# Side-chain replacements in a minibinder against a Sphingomonas DUF6894 protein

## The target and its site

The target was a DUF6894 family protein from an unclassified Sphingomonas, and the sequence used may represent one domain of it. The starting design was a helical minibinder of 91 residues.

Target sequence: MSRYFFHLHESGSVTLDEEGSELADLAQVRHFGLKGARGLMAAQVCEGHLYLDGKIQVVDAGGAEVMSLRFAEAVAISPPTA

Starting design: GIDIDEIVLEIAKIFGNNFNFKLELVAKKAVREVAKSGAKSIEDVAEKFTEVFKENGIDLRKDVFPDVSDDEYEEKIAELYEVVLEALLKQ

A model of the two together, with the target as the first chain:
Amino acid sequence: MSRYFFHLHESGSVTLDEEGSELADLAQVRHFGLKGARGLMAAQVCEGHLYLDGKIQVVDAGGAEVMSLRFAEAVAISPPTA
Amino acid sequence: GIDIDEIVLEIAKIFGNNFNFKLELVAKKAVREVAKSGAKSIEDVAEKFTEVFKENGIDLRKDVFPDVSDDEYEEKIAELYEVVLEALLKQ
Repeated sequence: MSRYFFHLHESGSVTLDEEGSELADLAQVRHFGLKGARGLMAAQVCEGHLYLDGKIQVVDAGGAEVMSLRFAEAVAISPPTA
Repeated sequence: GIDIDEIVLEIAKIFGNNFNFKLELVAKKAVREVAKSGAKSIEDVAEKFTEVFKENGIDLRKDVFPDVSDDEYEEKIAELYEVVLEALLKQ
């Protein structure tokens, strides 16, 4: 178990995760972060919009960035056929 | 100390379907800041909790509870601040 911090970057602003979460490994870290990003995007879709210019930056207890989860990469978008 | 994760779970229930990852991060900070402030009343919680949300660009009425009546909003906010205050006084 290690503590990881999931900072939310949105166009021009950052919401810091000051508490962090205890997670067992980087696979759980990735799952947790993607779930957070997708949940936020789902809420945006419910309001009739989707902003892909964002990411969740994952930092460990030592201050090192271990992962960067961009919203545009959190989902697969299928364009209409043509 | 204080189990912030437990308190935030209760906050998530109050926020309902509008709860998201950004609101989770801000709520965790707000609970911590209320605790640091030594809040002893609903009014103390309200002042500090709202301040933290505003600093993060969130208006509780407009952004979290847009689809409820003013009376329902007041009930939700009262429940929210009571949950936070009771958790802090429990220690």

All structures and binding changes described here were computed predictions, not experimental observations.

The site had a nonpolar patch, formed by target residues F6, L8 and I56 on strands and F32, G36 and L40 on a helix, and an acidic loop containing D17, E18 and E19. Helix 2 of the starting binder spanned both, with F21 on the patch and L25, K28, K29 and R32 along the loop. In addition, binder N20 lay against target L40, binder K22 touched target L8 and paired with E10, and binder I4 reached target E19 from helix 1.

A script chose the replacements. Each was made in the running best, which was initially the starting design.

## Helix 2, the nonpolar patch and the acidic loop

The first variant, V31→I, enlarged a helix 2 residue that had no stable contact with the target. It was predicted to keep roughly the affinity of the running best and was not carried forward. Isoleucine did not engage the target either. Binder R32 lost its packing against target E19, apparently at little cost.

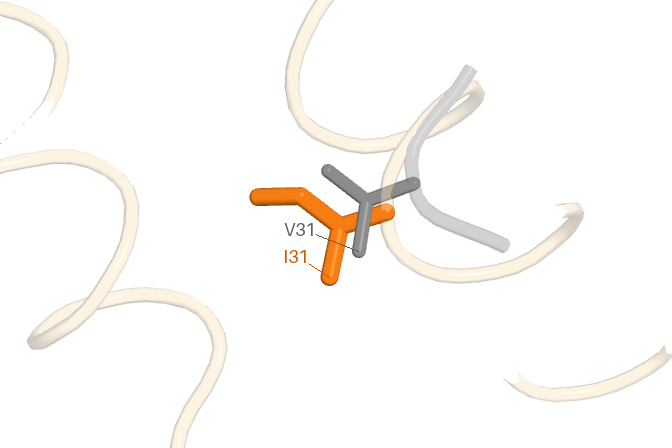
Binder V31→I, with the old side chain in gray and the new in orange; target residues, blue in other close-ups, are too distant to be drawn. Only one of the repeated predictions is pictured each time, with dashes for its possible hydrogen bonds; only those that persist from model to model count as bonds in the text.

F21→N put a small amide in place of the helix 2 ring that rested on target F6, G36 and I56. Predicted binding trailed far behind that of the running best, and F21 was kept. The variant could not be placed reliably on the target, probably because asparagine covered less of the nonpolar patch and brought polar groups that are costly to bury.

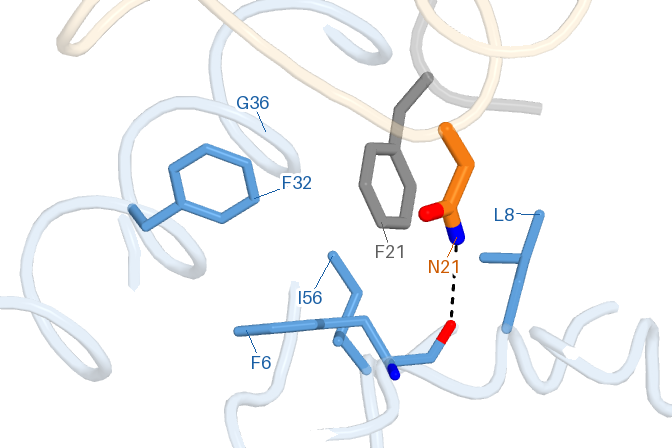
Binder F21→N, with target F6, L8, F32, G36 and I56.

Farther along helix 2, K28→H replaced a lysine that lay against target E19. In the predictions it underperformed the running best by a wide margin and was discarded. No dependable binding arrangement emerged. Histidine is shorter and mostly uncharged at neutral pH, so it was probably a poor partner for the acidic loop.

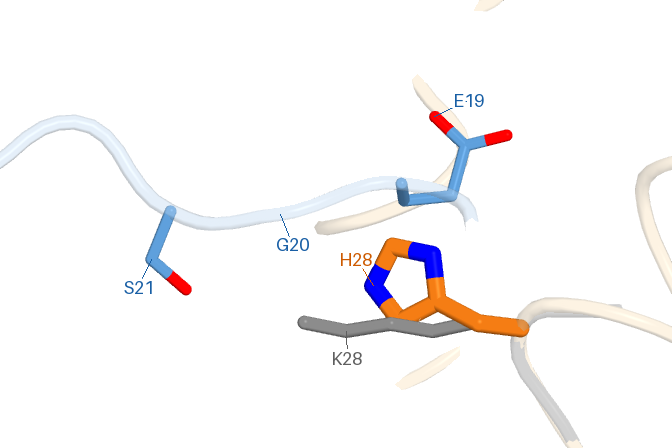
Binder K28→H, overlaid on the earlier design's pose, with target E19, G20 and S21.

K28→I exchanged the same lysine, with its contact to target E19, for a branched hydrocarbon. Taken alone, this replacement was expected to make binding far weaker, and lysine stayed. The binder's position was again uncertain. Together with the histidine result, this suggested that the site needed lysine's charge, its flexible reach, or both.

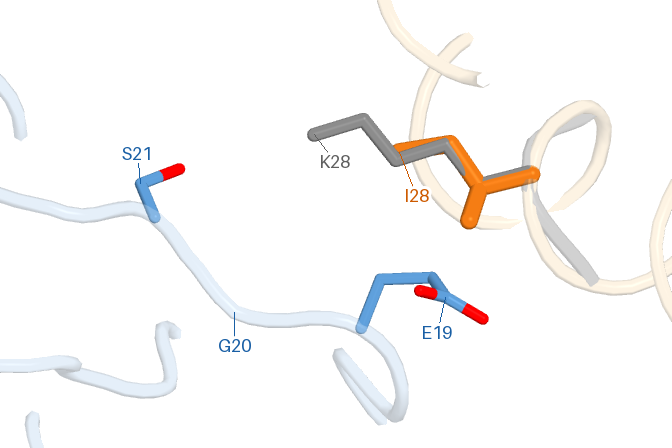
Binder K28→I, overlaid on the earlier design's pose, with target E19, G20 and S21.

L25→I altered the branching of a helix 2 residue that touched target T15 and D17. The predicted result was an improvement, and the variant became the running best. Isoleucine kept only the D17 contact in this model, but binder F21 now also reached target F32, and binder K28 gained a salt bridge to target D17 and a hydrogen bond to the backbone of G20. The new shape may have let the helix settle in a way that benefited its neighbors.

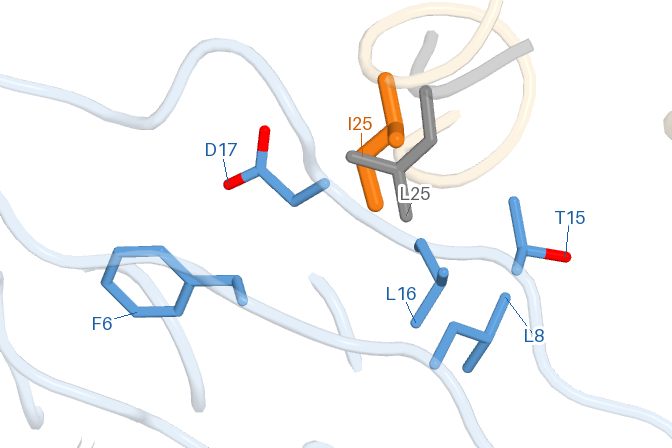
Binder L25→I, with target F6, L8, T15, L16 and D17.

R32→E reversed the charge of a helix 2 residue that lay along target E19 and formed a salt bridge with it. The variant was predicted to lose much of its affinity and was dropped. It yielded no trustworthy model of the complex, plausibly because attraction to the acidic loop had become repulsion.

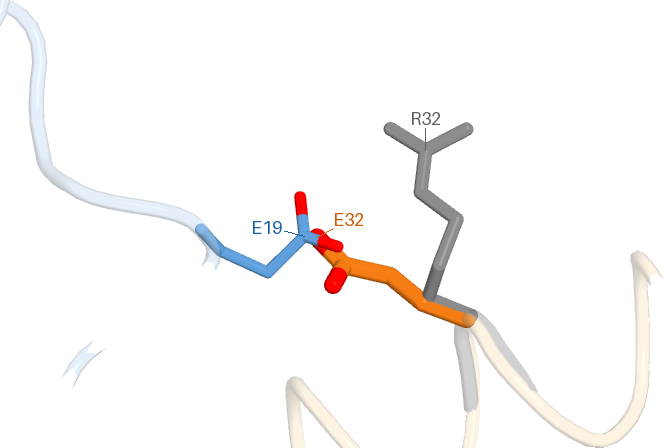
Binder R32→E, overlaid on the earlier design's pose, with target E19.

F21→Y added a hydroxyl to the binder ring, which by now touched target F6, F32, G36, L40 and I56. Computed binding fell far short of the running best, and tyrosine was not retained. The complex was left poorly defined. The patch may have offered the hydroxyl neither room nor a hydrogen-bonding partner.

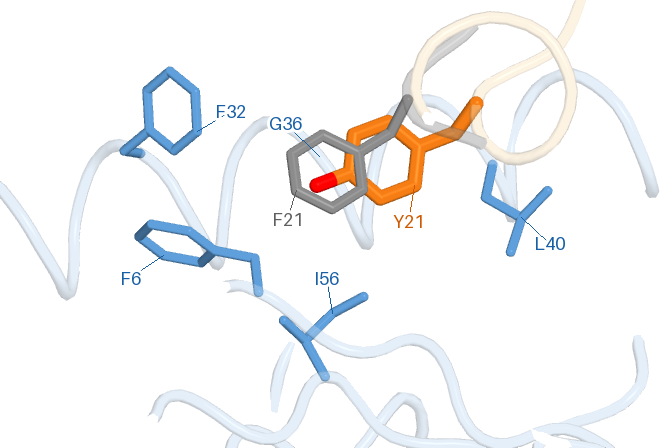
Binder F21→Y, with target F6, F32, G36, L40 and I56.

F21→L exchanged that same ring on the nonpolar patch for a smaller aliphatic side chain. The variant outperformed the running best in predicted binding and took its place. Leucine touched target F32, G36 and I56, but no longer F6 or L40. Aromaticity was thus dispensable, and the fit of a wholly nonpolar side chain seemed to matter more than the breadth of its contacts.

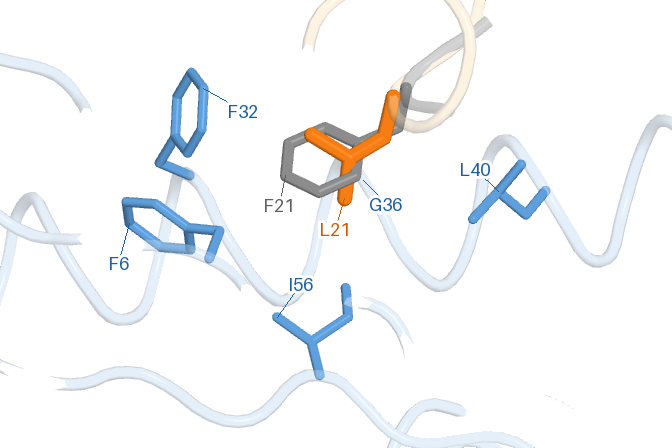
Binder F21→L, with target F6, F32, G36, L40 and I56.

K28→H was then made in the binder carrying L21 and I25. Here the lysine formed a salt bridge with target D17, rested on E19, and hydrogen-bonded to S21 and the backbone of G20. The variant was expected to bind far less tightly than the running best and was set aside. As before, it had no reliable placement, and histidine probably could not reproduce the polar network around lysine's charged tip.

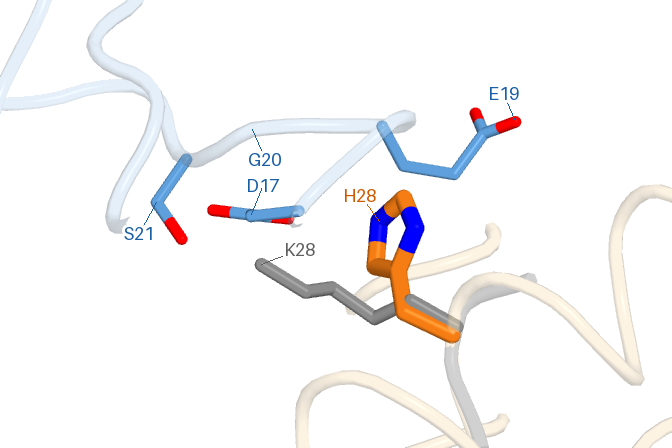
Binder K28→H, overlaid on the earlier design's pose, with target D17, E19, G20 and S21.

## The binding face and its supporting helices

T50→I made a helix 3 position more hydrophobic, at a point where threonine had no lasting contact with the target. The change was predicted to be about neutral, and T50 remained. Isoleucine likewise stayed out of the interface, which probably explained the lack of effect.

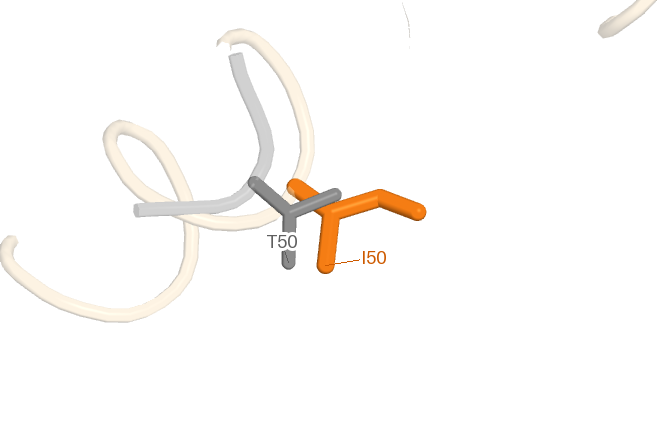
Binder T50→I, with no target residue near enough to be drawn.

K29→M removed the charge from a helix 2 residue that both packed against target E18 and formed a salt bridge with it. A large loss of affinity was predicted, so lysine was kept. Methionine preserved the packing but could not form the salt bridge. The comparison suggested that charge was the important contribution here, since a side chain of similar length did not suffice.

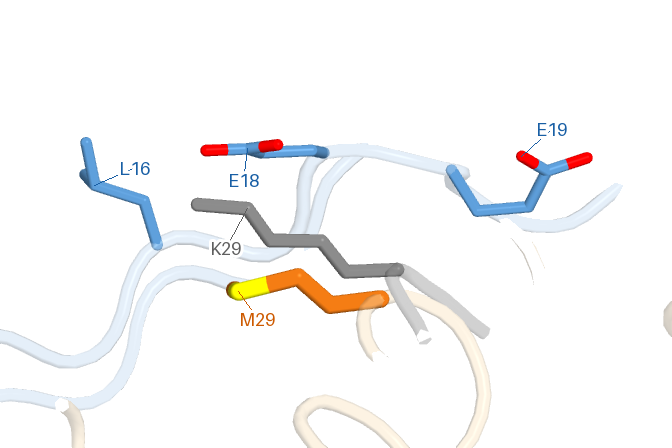
Binder K29→M, with target L16, E18 and E19.

L88→V shortened a helix 5 residue that made no persistent contact with the target. Predicted binding surpassed that of the running best, and V88 was carried forward. Valine also lay outside the interface, although binder E24 now touched target F32. An indirect adjustment of the helices was possible, but the contacts did not establish a cause.

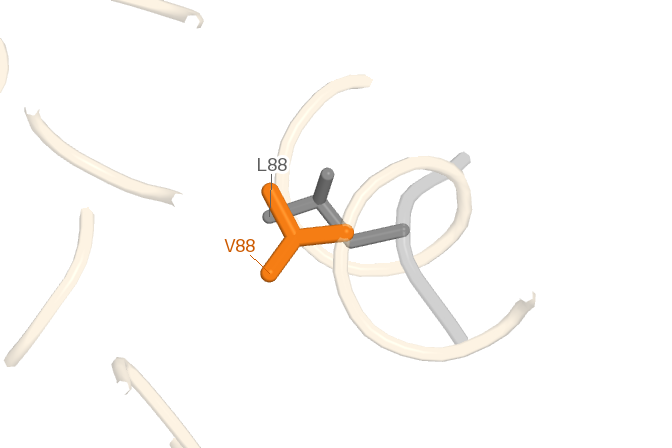
Binder L88→V, with no target residue near enough to be drawn.

E51→K reversed a charge on helix 3, where the glutamate had no steady partner on the target. The variant roughly matched the running best in the predictions and was not adopted. Lysine found no partner either, and the contact between binder E24 and target F32 disappeared. Positive charge away from the interface seemed to offer little, despite the acidity of the site.

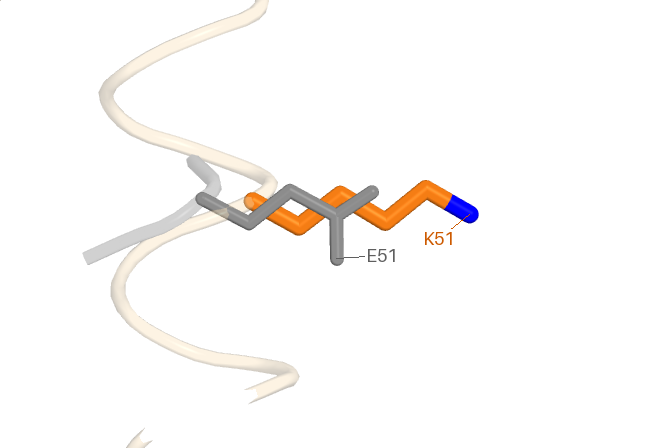
Binder E51→K, with no target residue near enough to be drawn.

L21→S placed a small polar residue where the binder's leucine met target F32, G36 and I56. On its own, the replacement was expected to weaken binding greatly, and leucine was retained. No convincing bound arrangement was found. As with asparagine, the likely cause was the loss of nonpolar bulk over the patch.

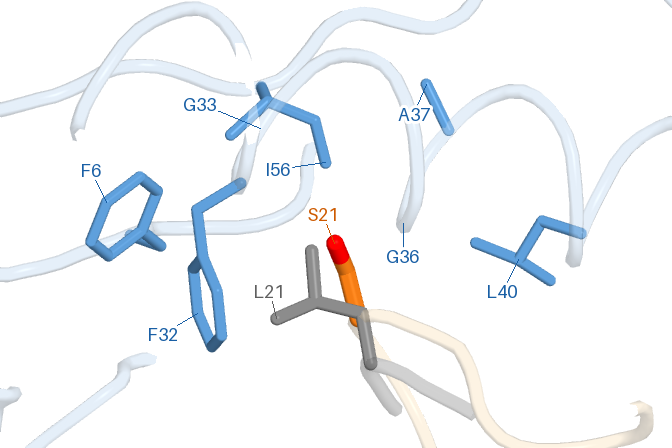
Binder L21→S, with target residues including F6, F32, G36, L40 and I56.

I25→L restored the original helix 2 residue at a position where isoleucine, in the running best, touched both target T15 and D17. The prediction was a major setback, and I25 stayed. Leucine touched the same residues, but binder D5 lost a salt bridge to target R3, binder E24 its contact with target F32, and binder K28 its hydrogen bond to target S21. The exchange had now favored isoleucine in both directions, probably through its influence on how the rest of the binder sat.

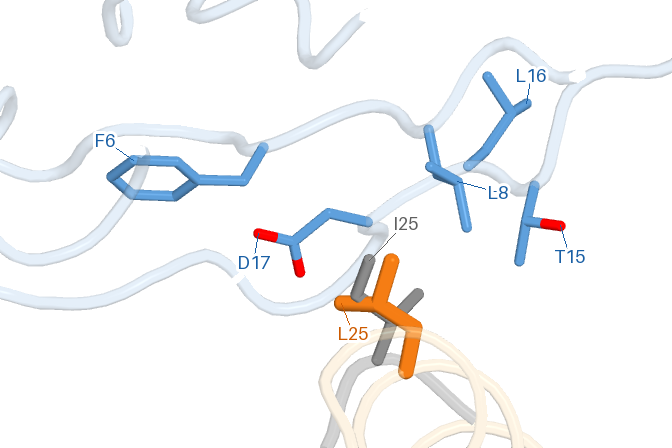
Binder I25→L, with target F6, L8, T15, L16 and D17.

## The edges of the interface

F19→S replaced an aromatic residue in the binder loop before helix 2, where it had no stable target contact. The variant was predicted to gain affinity and became the running best. Serine made no such contact either, and binder E24 no longer touched target F32, so the contacts did not explain the gain. A change in the loop's preferred shape was one possibility.

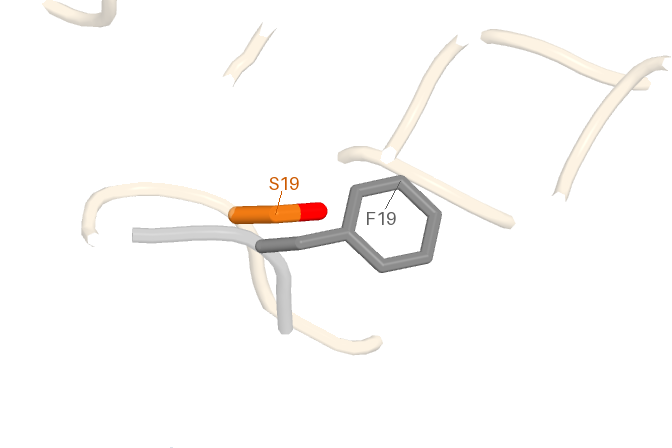
Binder F19→S, with no target residue near enough to be drawn.

On helix 1, D5→Y replaced an aspartate that formed a salt bridge with target R3 and a hydrogen bond to the backbone of E22. Modelled binding lagged far behind that of the running best, and aspartate was kept. Tyrosine leaned on target S21 instead, while binder K29 lost its salt bridge to target E18. The new packing apparently could not compensate for the missing polar interactions.

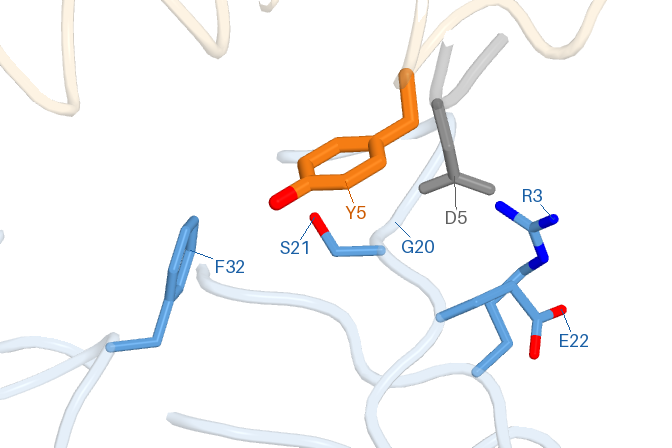
Binder D5→Y, with target R3, G20, S21, E22 and F32.

R32→Y put a neutral ring in place of the helix 2 arginine that lay against target E19 and paired with its charge. The variant greatly underperformed the running best in predicted binding and was discarded. Tyrosine still touched E19, and binder K28 gained packing against target G20, but the salt bridge was gone. Read alongside the glutamate variant, this pointed to a need for positive charge at position 32.

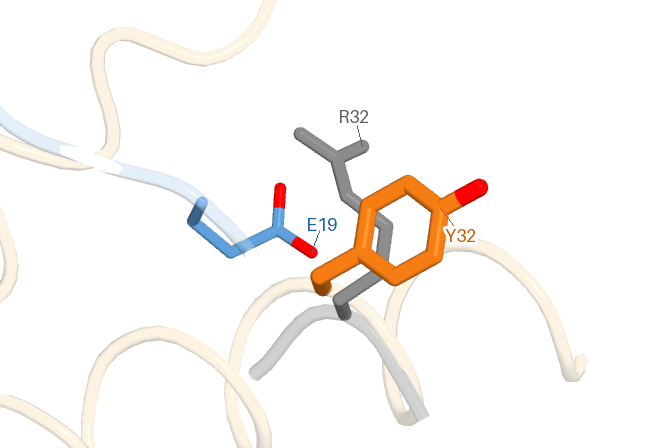
Binder R32→Y, with target E19.

I4→E introduced a carboxylate on helix 1, where isoleucine rested against target E19. Taken alone, it was expected to bind far less tightly than the running best, which remained unchanged. The binder could no longer be positioned with confidence. Lost nonpolar packing and repulsion from the acidic loop may both have contributed.

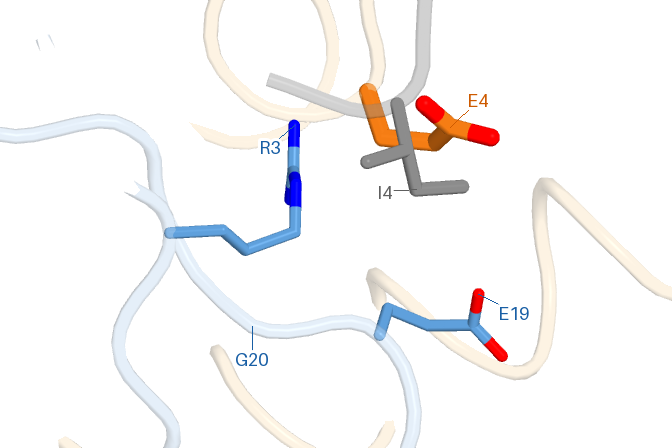
Binder I4→E, with target R3, E19 and G20.

## The interface as a whole

The best design overall carried F19→S, F21→L, L25→I and L88→V. Its predicted binding was far better than that of the starting design, and its interface was modelled with confidence.

Final design: GIDIDEIVLEIAKIFGNNSNLKLEIVAKKAVREVAKSGAKSIEDVAEKFTEVFKENGIDLRKDVFPDVSDDEYEEKIAELYEVVLEAVLKQ

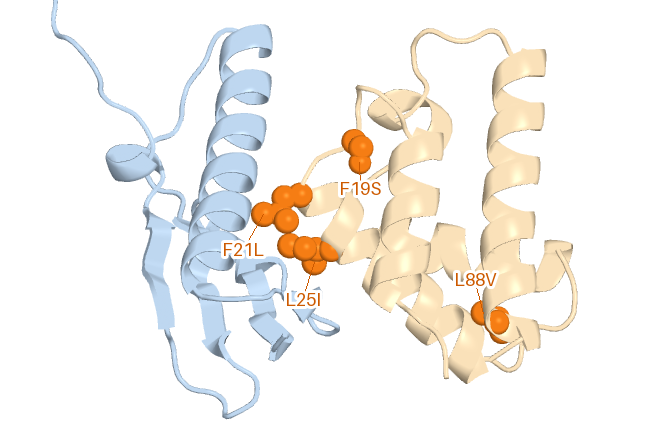
The final complex, with the target in pale blue, the binder in pale orange and the side chains that differ from the start as orange spheres.

The predictions favored a binder that combined a well-fitted nonpolar contact with precisely placed charges. At binder position 21, facing target F32, G36 and I56, leucine was preferred to phenylalanine, whereas asparagine, serine and tyrosine were strongly disfavored. At position 25, against target T15 and D17, isoleucine was preferred to leucine. Binder S19 and V88 were favored for reasons that remained unclear, and N20 and K22 contacted the target but were never varied.

Along the acidic loop, the predictions favored long, positively charged binder side chains: K28 for target D17, G20 and S21, K29 for E18, and R32 for E19. On helix 1 they favored nonpolar I4 against target E19 and acidic D5 opposite target R3. The changes to avoid, on this computed evidence, were polar groups at position 21, acidic residues facing E19, and neutral replacements for the salt-bridging residues at positions 5, 28, 29 and 32, even when the new side chain still packed against the target.